Substitutions in a minibinder against a DUF3887 domain-containing protein

An exposed leucine sat among the strands that formed the binding site on this target, a DUF3887 domain-containing protein from Deinococcus. The binder was a helical miniprotein of 77 residues. All structures and binding effects described here were computed, and none was measured.

Target sequence: MRSAVRLLALLMLAAPLASAQVQIPATPPPKAAPAPASAPVAGEMALARGRQLVQWFYAQQLEPVWAAFLPSARQDFANDLAAFQSYRAAGIQNYGRETSLISERVLEDSGVQYYLRTARFERGPDVAWTLVFGLNAQGQVVQFGILNAGPVSDGPST

Starting binder: MNEKIRDFVEIMAEILKLHYGYDMTDEEMEEFLDYVDENGISLGMLLKFFQWLGTNEGSVDNYGSFMSHFKKFLREQ

The predicted pose of the binder on its target:
């Protein structure tokens, strides 16, 4: 009887370098001050920023992605750009390129805008994956992760 | 209840079923969501939990229940 959850993070961590270190910050970011009541575009900016980061990530233009990482995200890669580059290269080798986009969404919590991109890839398990960029108000990455999602859901048509 | 957190947890429940064979019941789902809401668990903490489940530490046996396993994770933070 299976009750263990395994390997979600390992699918992007085919290089073992980052498996124990590819994780969200040890503690949640401090709660940001509440946004002013008249800040209605934060979700739109997070969507555009997340798309930009994904484009760079997929194209292996990792220097601008790394420049956007805060220390909380960089420490998952031992503060070493080469480790982040190896992580992405292993992901390409093990899973290939995105073949279909299933959904994009932005979720807000505690002042962080989480860009979530759920997609299928050329190789690996026949399931979808969700890329996560947690963004602060300046568009910097406080948290990065790749989560395994289930099969394509018939969620809202948006 | 934060409906965006509910949406995220539902996505992760599909992952638990498909990748790890854990079929979370509706009762377990609501118990977990109630706990998350009552204890102010952030989305960032939930992301840490689901990433932890993919590690050797998080996959260690003797789970008892989904909530027991989540509480183990929280104690180890």

That leucine, target L147, met binder F8 and M12 from helix 1 and L47 and Q51 from helix 3. Binder H19 hydrogen-bonded to target N148, while binder L43 lay against target L107, D109 and Y114. Each design was compared with the parent sequence, the best one up to that point.

Here is what L43V did to the binder: it left predicted affinity about unchanged. In a shifted pose, the shorter helix 3 side chain lost target L107 but kept D109 and Y114, and the backbone hydrogen bond to D109 survived. Valine apparently covered enough of the patch, but it was not carried forward.

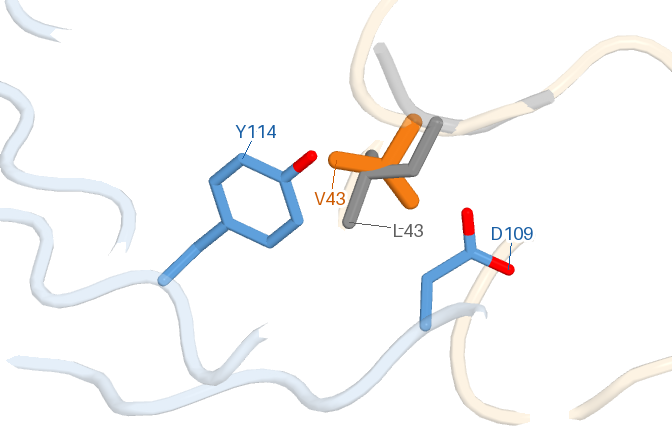
L43V near target D109 and Y114, with the old binder laid onto the new pose, the old side chain gray, the new one orange and target residues blue. Throughout, dashed lines are the polar contacts of just the one model drawn; the description keeps to bonds found in a majority of the models.

The predicted consequence of Y22H+G44P+F50R was weakened binding. In the parent sequence, loop residue Y22 grazed target R2, G44 in helix 3 grazed target D109, Y114 and Q143, and F50 had no steady partner. The variant could not be placed reliably, so contacts gave no explanation. Proline's rigid ring or arginine's charge might have disturbed helix 3.

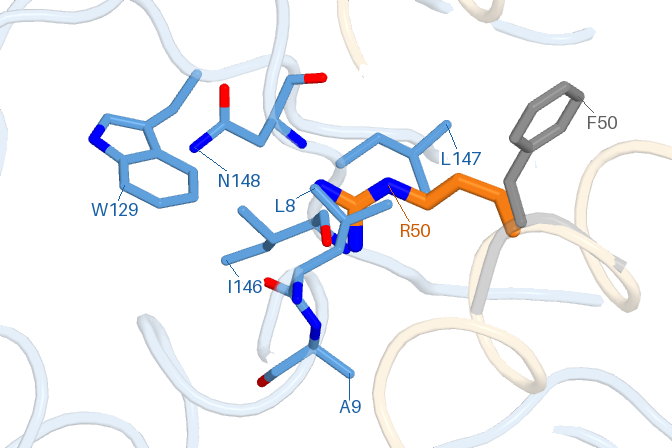
F50R laid onto the earlier pose, with target W129, I146, L147 and N148.

As a result of L43Q+M45F, predicted affinity toward the target was lost. Binder L43 had rested on target L107, D109 and Y114, whereas nearby M45 had made no lasting contact. Again no trustworthy pose emerged. A polar amide may suit that partly greasy patch poorly, though the phenylalanine could also have been responsible.

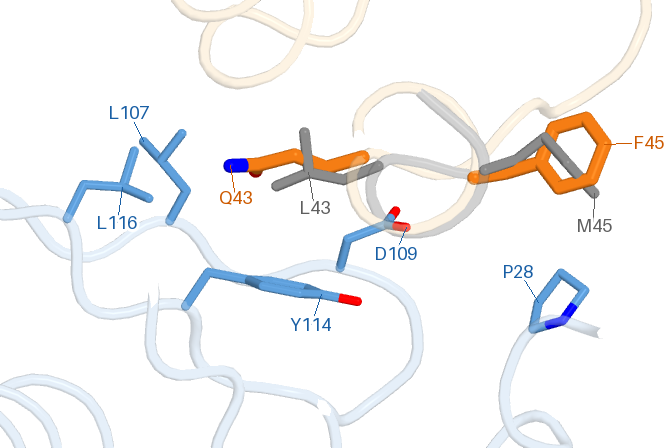
L43Q+M45F laid onto the earlier pose, with target L107, D109, Y114 and L116.

The binder bearing K4S was predicted to outperform the parent sequence by a wide margin. The helix 1 lysine had only brushed target L107 and E108; serine settled against both and hydrogen-bonded to the E108 backbone. As the pose moved, binder N2 gained hydrogen bonds to that backbone and to target D109, and binder I5 reached D109, although binder L47 left target Y114. A small hydroxyl side chain probably let the helix approach the strand. This design became the parent sequence.

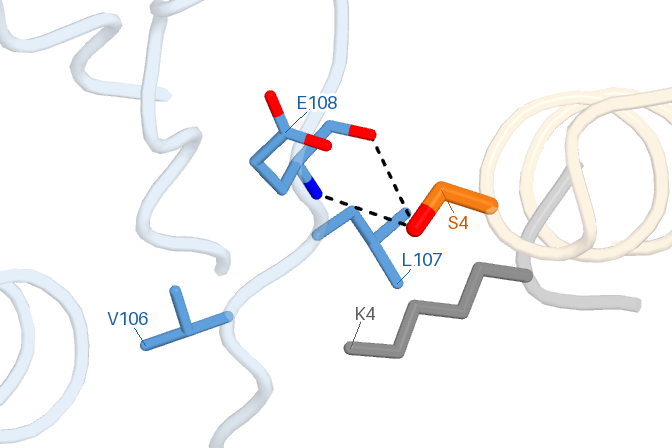
K4S with target V106, L107 and E108.

With Y22F, computed binding held steady. Neither ring at this loop position engaged the target consistently, so the hydroxyl probably had little to offer. The pose shifted and binder D7 stopped packing against target R105. Tyrosine was retained.

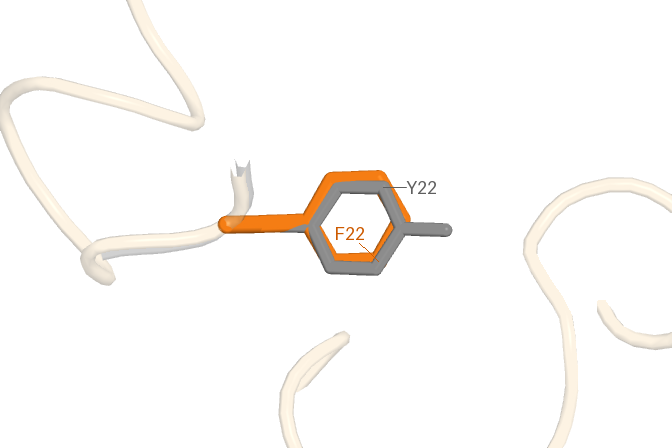
Y22F, with the old binder laid onto the new pose and no target residue close enough to draw.

What D7I+L43F+F50M did was leave predicted affinity about where it was. In helix 1, I7 traded the aspartate's salt bridge with target R105 for contact with L107. In helix 3, F43 kept all of the leucine's partners, and M50 lightly touched target L147. New nonpolar contact may have offset the lost charge pair. The parent sequence stood.

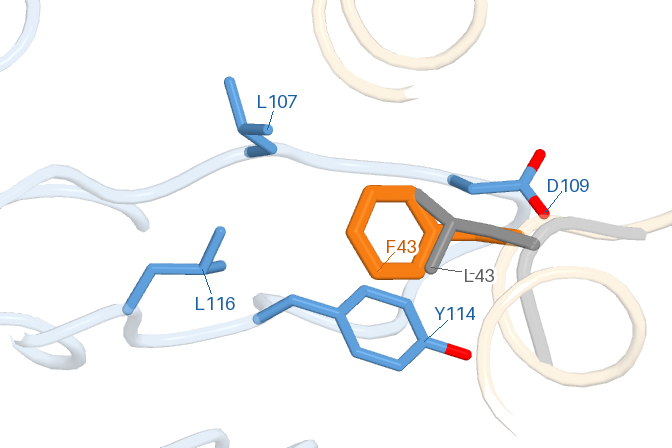
L43F with target L107, D109, Y114 and L116.

The consequence of D7E+G58L+S59E was strengthened binding in the model. Glutamate, one methylene longer than aspartate, kept the salt bridge to target R105 and also reached L107 in an adjusted pose. Binder loop positions 58 and 59 had no steady target contact before or after. E7 was thus the most visible explanation, but its effect was not isolated. All three substitutions were carried forward.

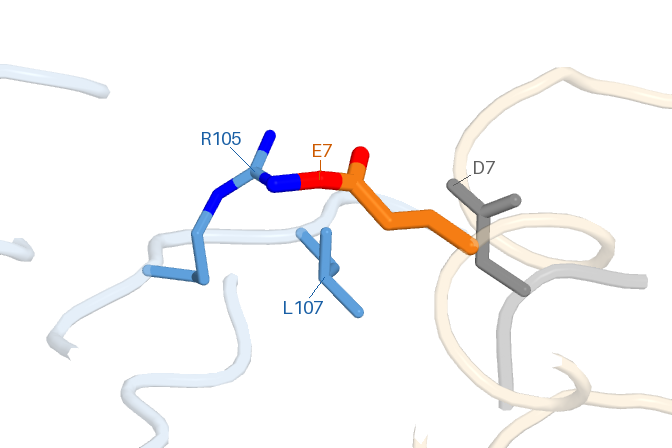
D7E with target R105 and L107.

As a result of E7R+Q51H, computed affinity fell. Binder R7 put a positive charge beside target R105, where the salt bridge had been. Binder Q51 had skimmed target F144, G145 and I146; histidine instead met target A9 and M12 and hydrogen-bonded to the A9 backbone. The pose shifted, and binder H19 lost target V127. Repulsion was a plausible cause, though the histidine could have contributed.

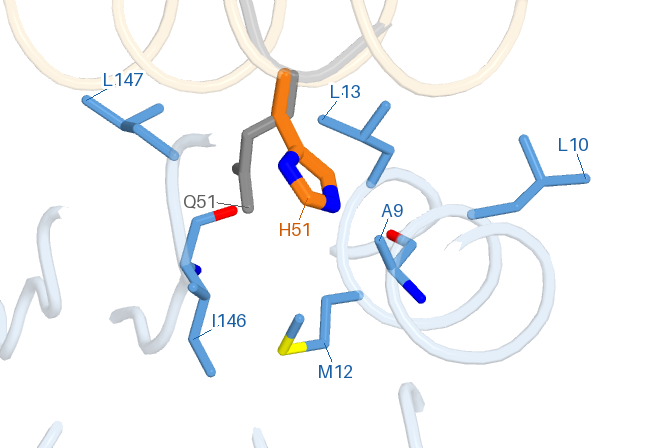
Q51H near target A9, M12, I146 and L147, with the old binder laid onto the new pose.

The binder bearing I5M+L43Q+K48R was predicted to fall far short of the parent sequence. M5 gave up the isoleucine's contact with target D109. Q43 lost target L107 but hydrogen-bonded to the E108 backbone, and R48 formed a salt bridge with target D76, where lysine had merely grazed Q143. In the altered pose, binder N2, S4 and F8 lost interactions with target D109, L107 and L147, respectively. The new polar links apparently could not repay the loosening of helix 1.

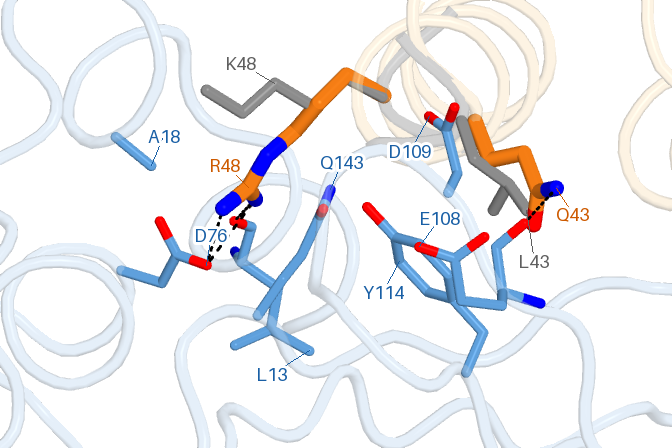
L43Q+K48R near target D76, E108, D109 and Y114, with the old binder laid onto the new pose.

With L47P+K48E, modelled binding deteriorated sharply. Binder L47 had spanned target V132, Q143 and L147, and proline kept only L147. E48 hydrogen-bonded to target Q143 but brought its negative charge near D76. The pose moved, parting binder I5 from target D109. A proline distorting helix 3 and repulsion between the acids were both credible causes.

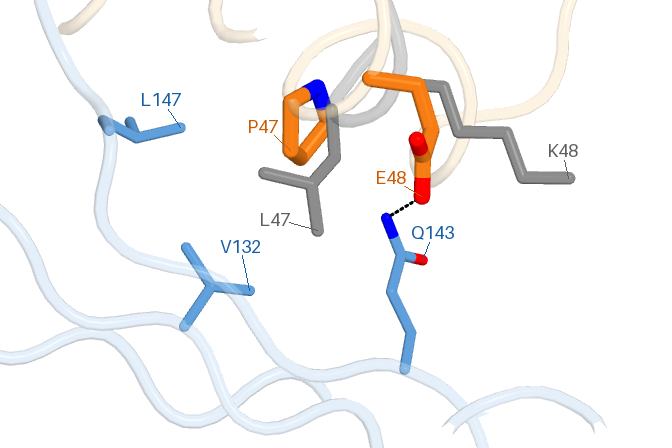
L47P+K48E with target V132, Q143 and L147.

Here is what I11M+L18N did: it kept expected affinity roughly unchanged. In helix 1, M11 rested on target L116, which isoleucine had hardly reached, while N18 exchanged the leucine's contact with target V127 for a glancing one with P151. The shifted pose brought binder H19 from target V127 to G150, and binder Q51 gained target L147 as binder I15 lost it. These trades seemed to cancel, and the design was set aside.

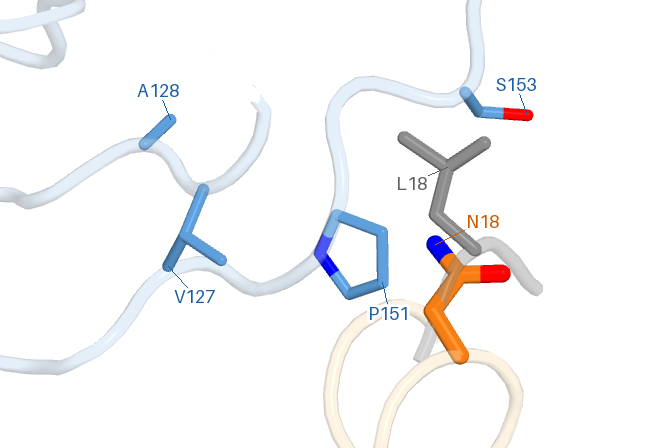
L18N with target V127, A128, P151 and S153.

The predicted consequence of S4V was greatly weakened binding. Valine still touched target L107 but lost both the packing against E108 and the hydrogen bond to its backbone, and binder I5 came off target D109. This single substitution suggested that position 4 needed serine's hydroxyl, its small size, or both.

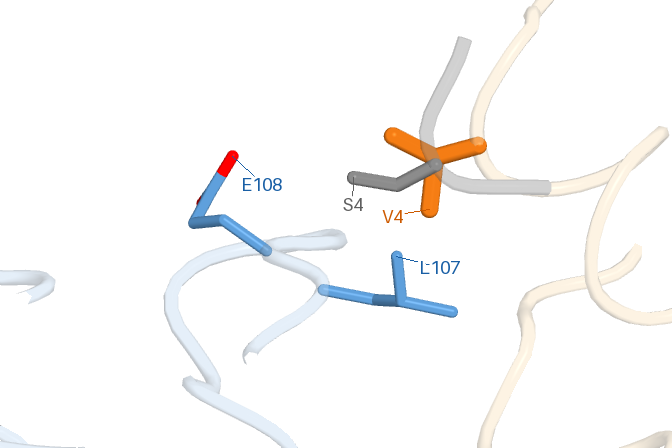
S4V with target L107 and E108.

As a result of S4I+I15V+Q51W, a great deal of predicted affinity was lost. I4, like valine, retained only target L107, and in the shifted pose binder N2 and I5 lost their interactions with target D109. Further along helix 1, V15 kept target L147 and swapped A149 for N148. W51 spread over target D76, F77, Y87 and G145, where glutamine had made only light contact. Losing serine was the likeliest cause, given S4V, though the other substitutions could not be cleared.

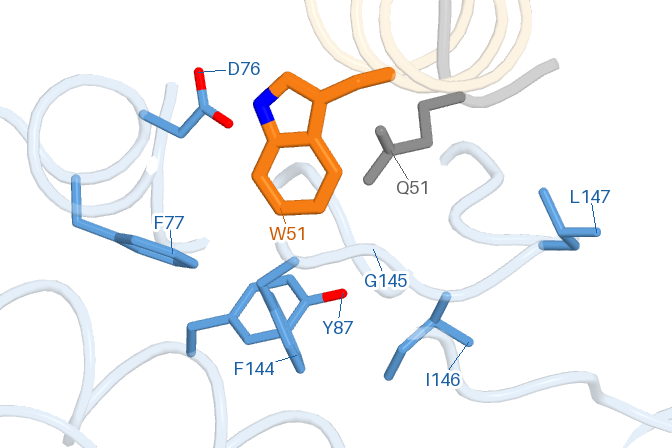
Q51W with target D76, F77, Y87 and G145.

The binder bearing L18N+F50M outperformed the parent sequence in predicted binding. Position 18 moved from target V127 to G150, while M50 lay against target L147, as F50 did in this parent sequence. The pose adjusted, bringing binder I11 onto target R105 and taking binder H19 off V127. Both substitutions had appeared in neutral combinations, so the gain may have depended on their pairing or their background; the contacts did not clearly explain it. Both were carried forward.

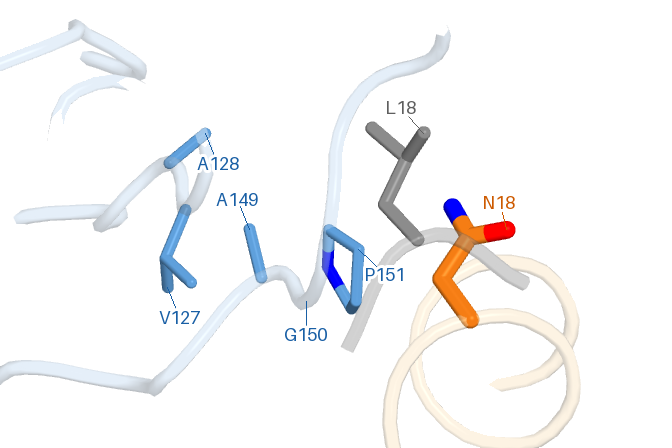
L18N with target V127, A149, G150 and P151.

With K72E, predicted binding held level with the parent sequence. This helix 4 position had no stable target contact with either side chain, which probably explained why reversing its charge mattered so little. Lysine stayed.

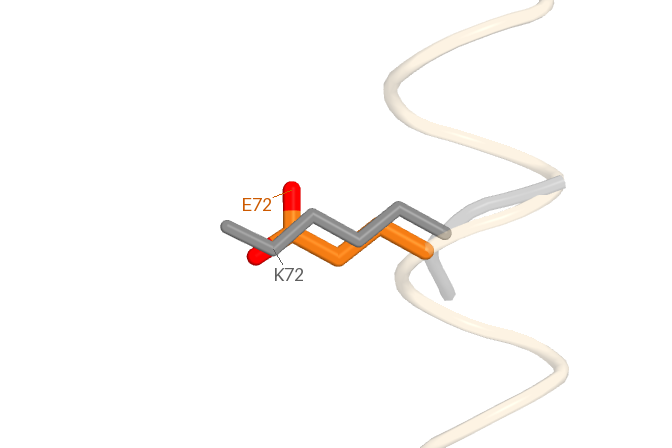
K72E, with no target residue near enough to be shown.

What L47S did was leave computed affinity much the same. Leucine had packed against target V132, Q143 and L147, and serine only skimmed them, while binder K48 gained contact with Q143. The earlier loss with L47P+K48E therefore probably owed more to proline or the added acid than to missing bulk. Leucine was kept.

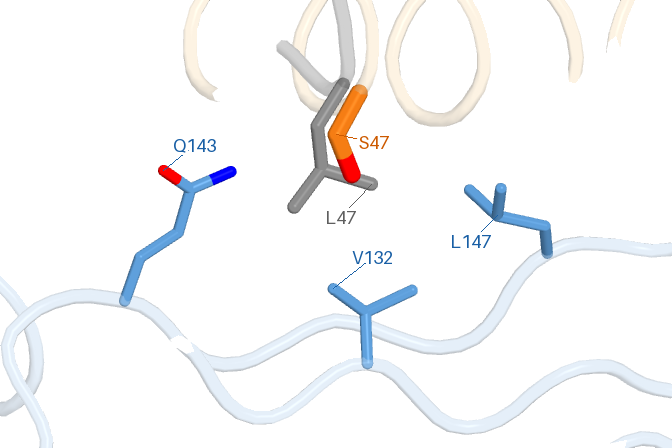
L47S with target V132, Q143 and L147.

The best design overall carried K4S+D7E+L18N+F50M+G58L+S59E. It ranked far above the start in predicted binding, and its interface was modelled with confidence.

Final binder: MNESIREFVEIMAEILKNHYGYDMTDEEMEEFLDYVDENGISLGMLLKFMQWLGTNELEVDNYGSFMSHFKKFLREQ

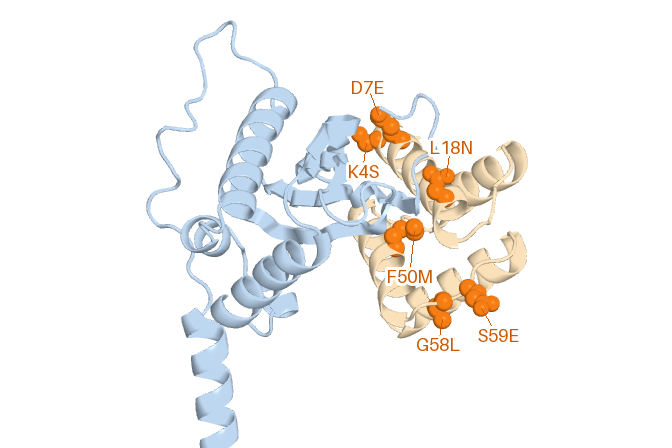
The whole final complex, with the target pale blue, the binder pale orange and side chains that differ from the start as orange spheres.

The predictions favored a binder that held the start of helix 1 against the target strand running from R105 to D109. The clearest preference was serine at binder position 4, hydrogen-bonded to the target E108 backbone, with binder N2 and I5 engaging target D109. At binder position 7, the best design used glutamate to reach both target R105 and L107, although isoleucine was tolerated in one combination.

Nonpolar side chains covered much of the rest: binder F8 on target L107 and L116, and binder I15, L47 and M50 around target L147. Binder position 43 accepted leucine, valine or phenylalanine, position 47 tolerated serine, and G44 made backbone hydrogen bonds with target Y114 and Q143. At the far end of helix 1, polar N18 and H19 met target G150 and N148.

The predictions argued most directly against branched hydrophobic residues at binder position 4. On the weaker evidence of combined substitutions, they also disfavored glutamine at 43, proline in helix 3, a positive charge facing target R105 and a negative one near target D76. Contacts added elsewhere did not rescue designs in which the start of helix 1 had loosened.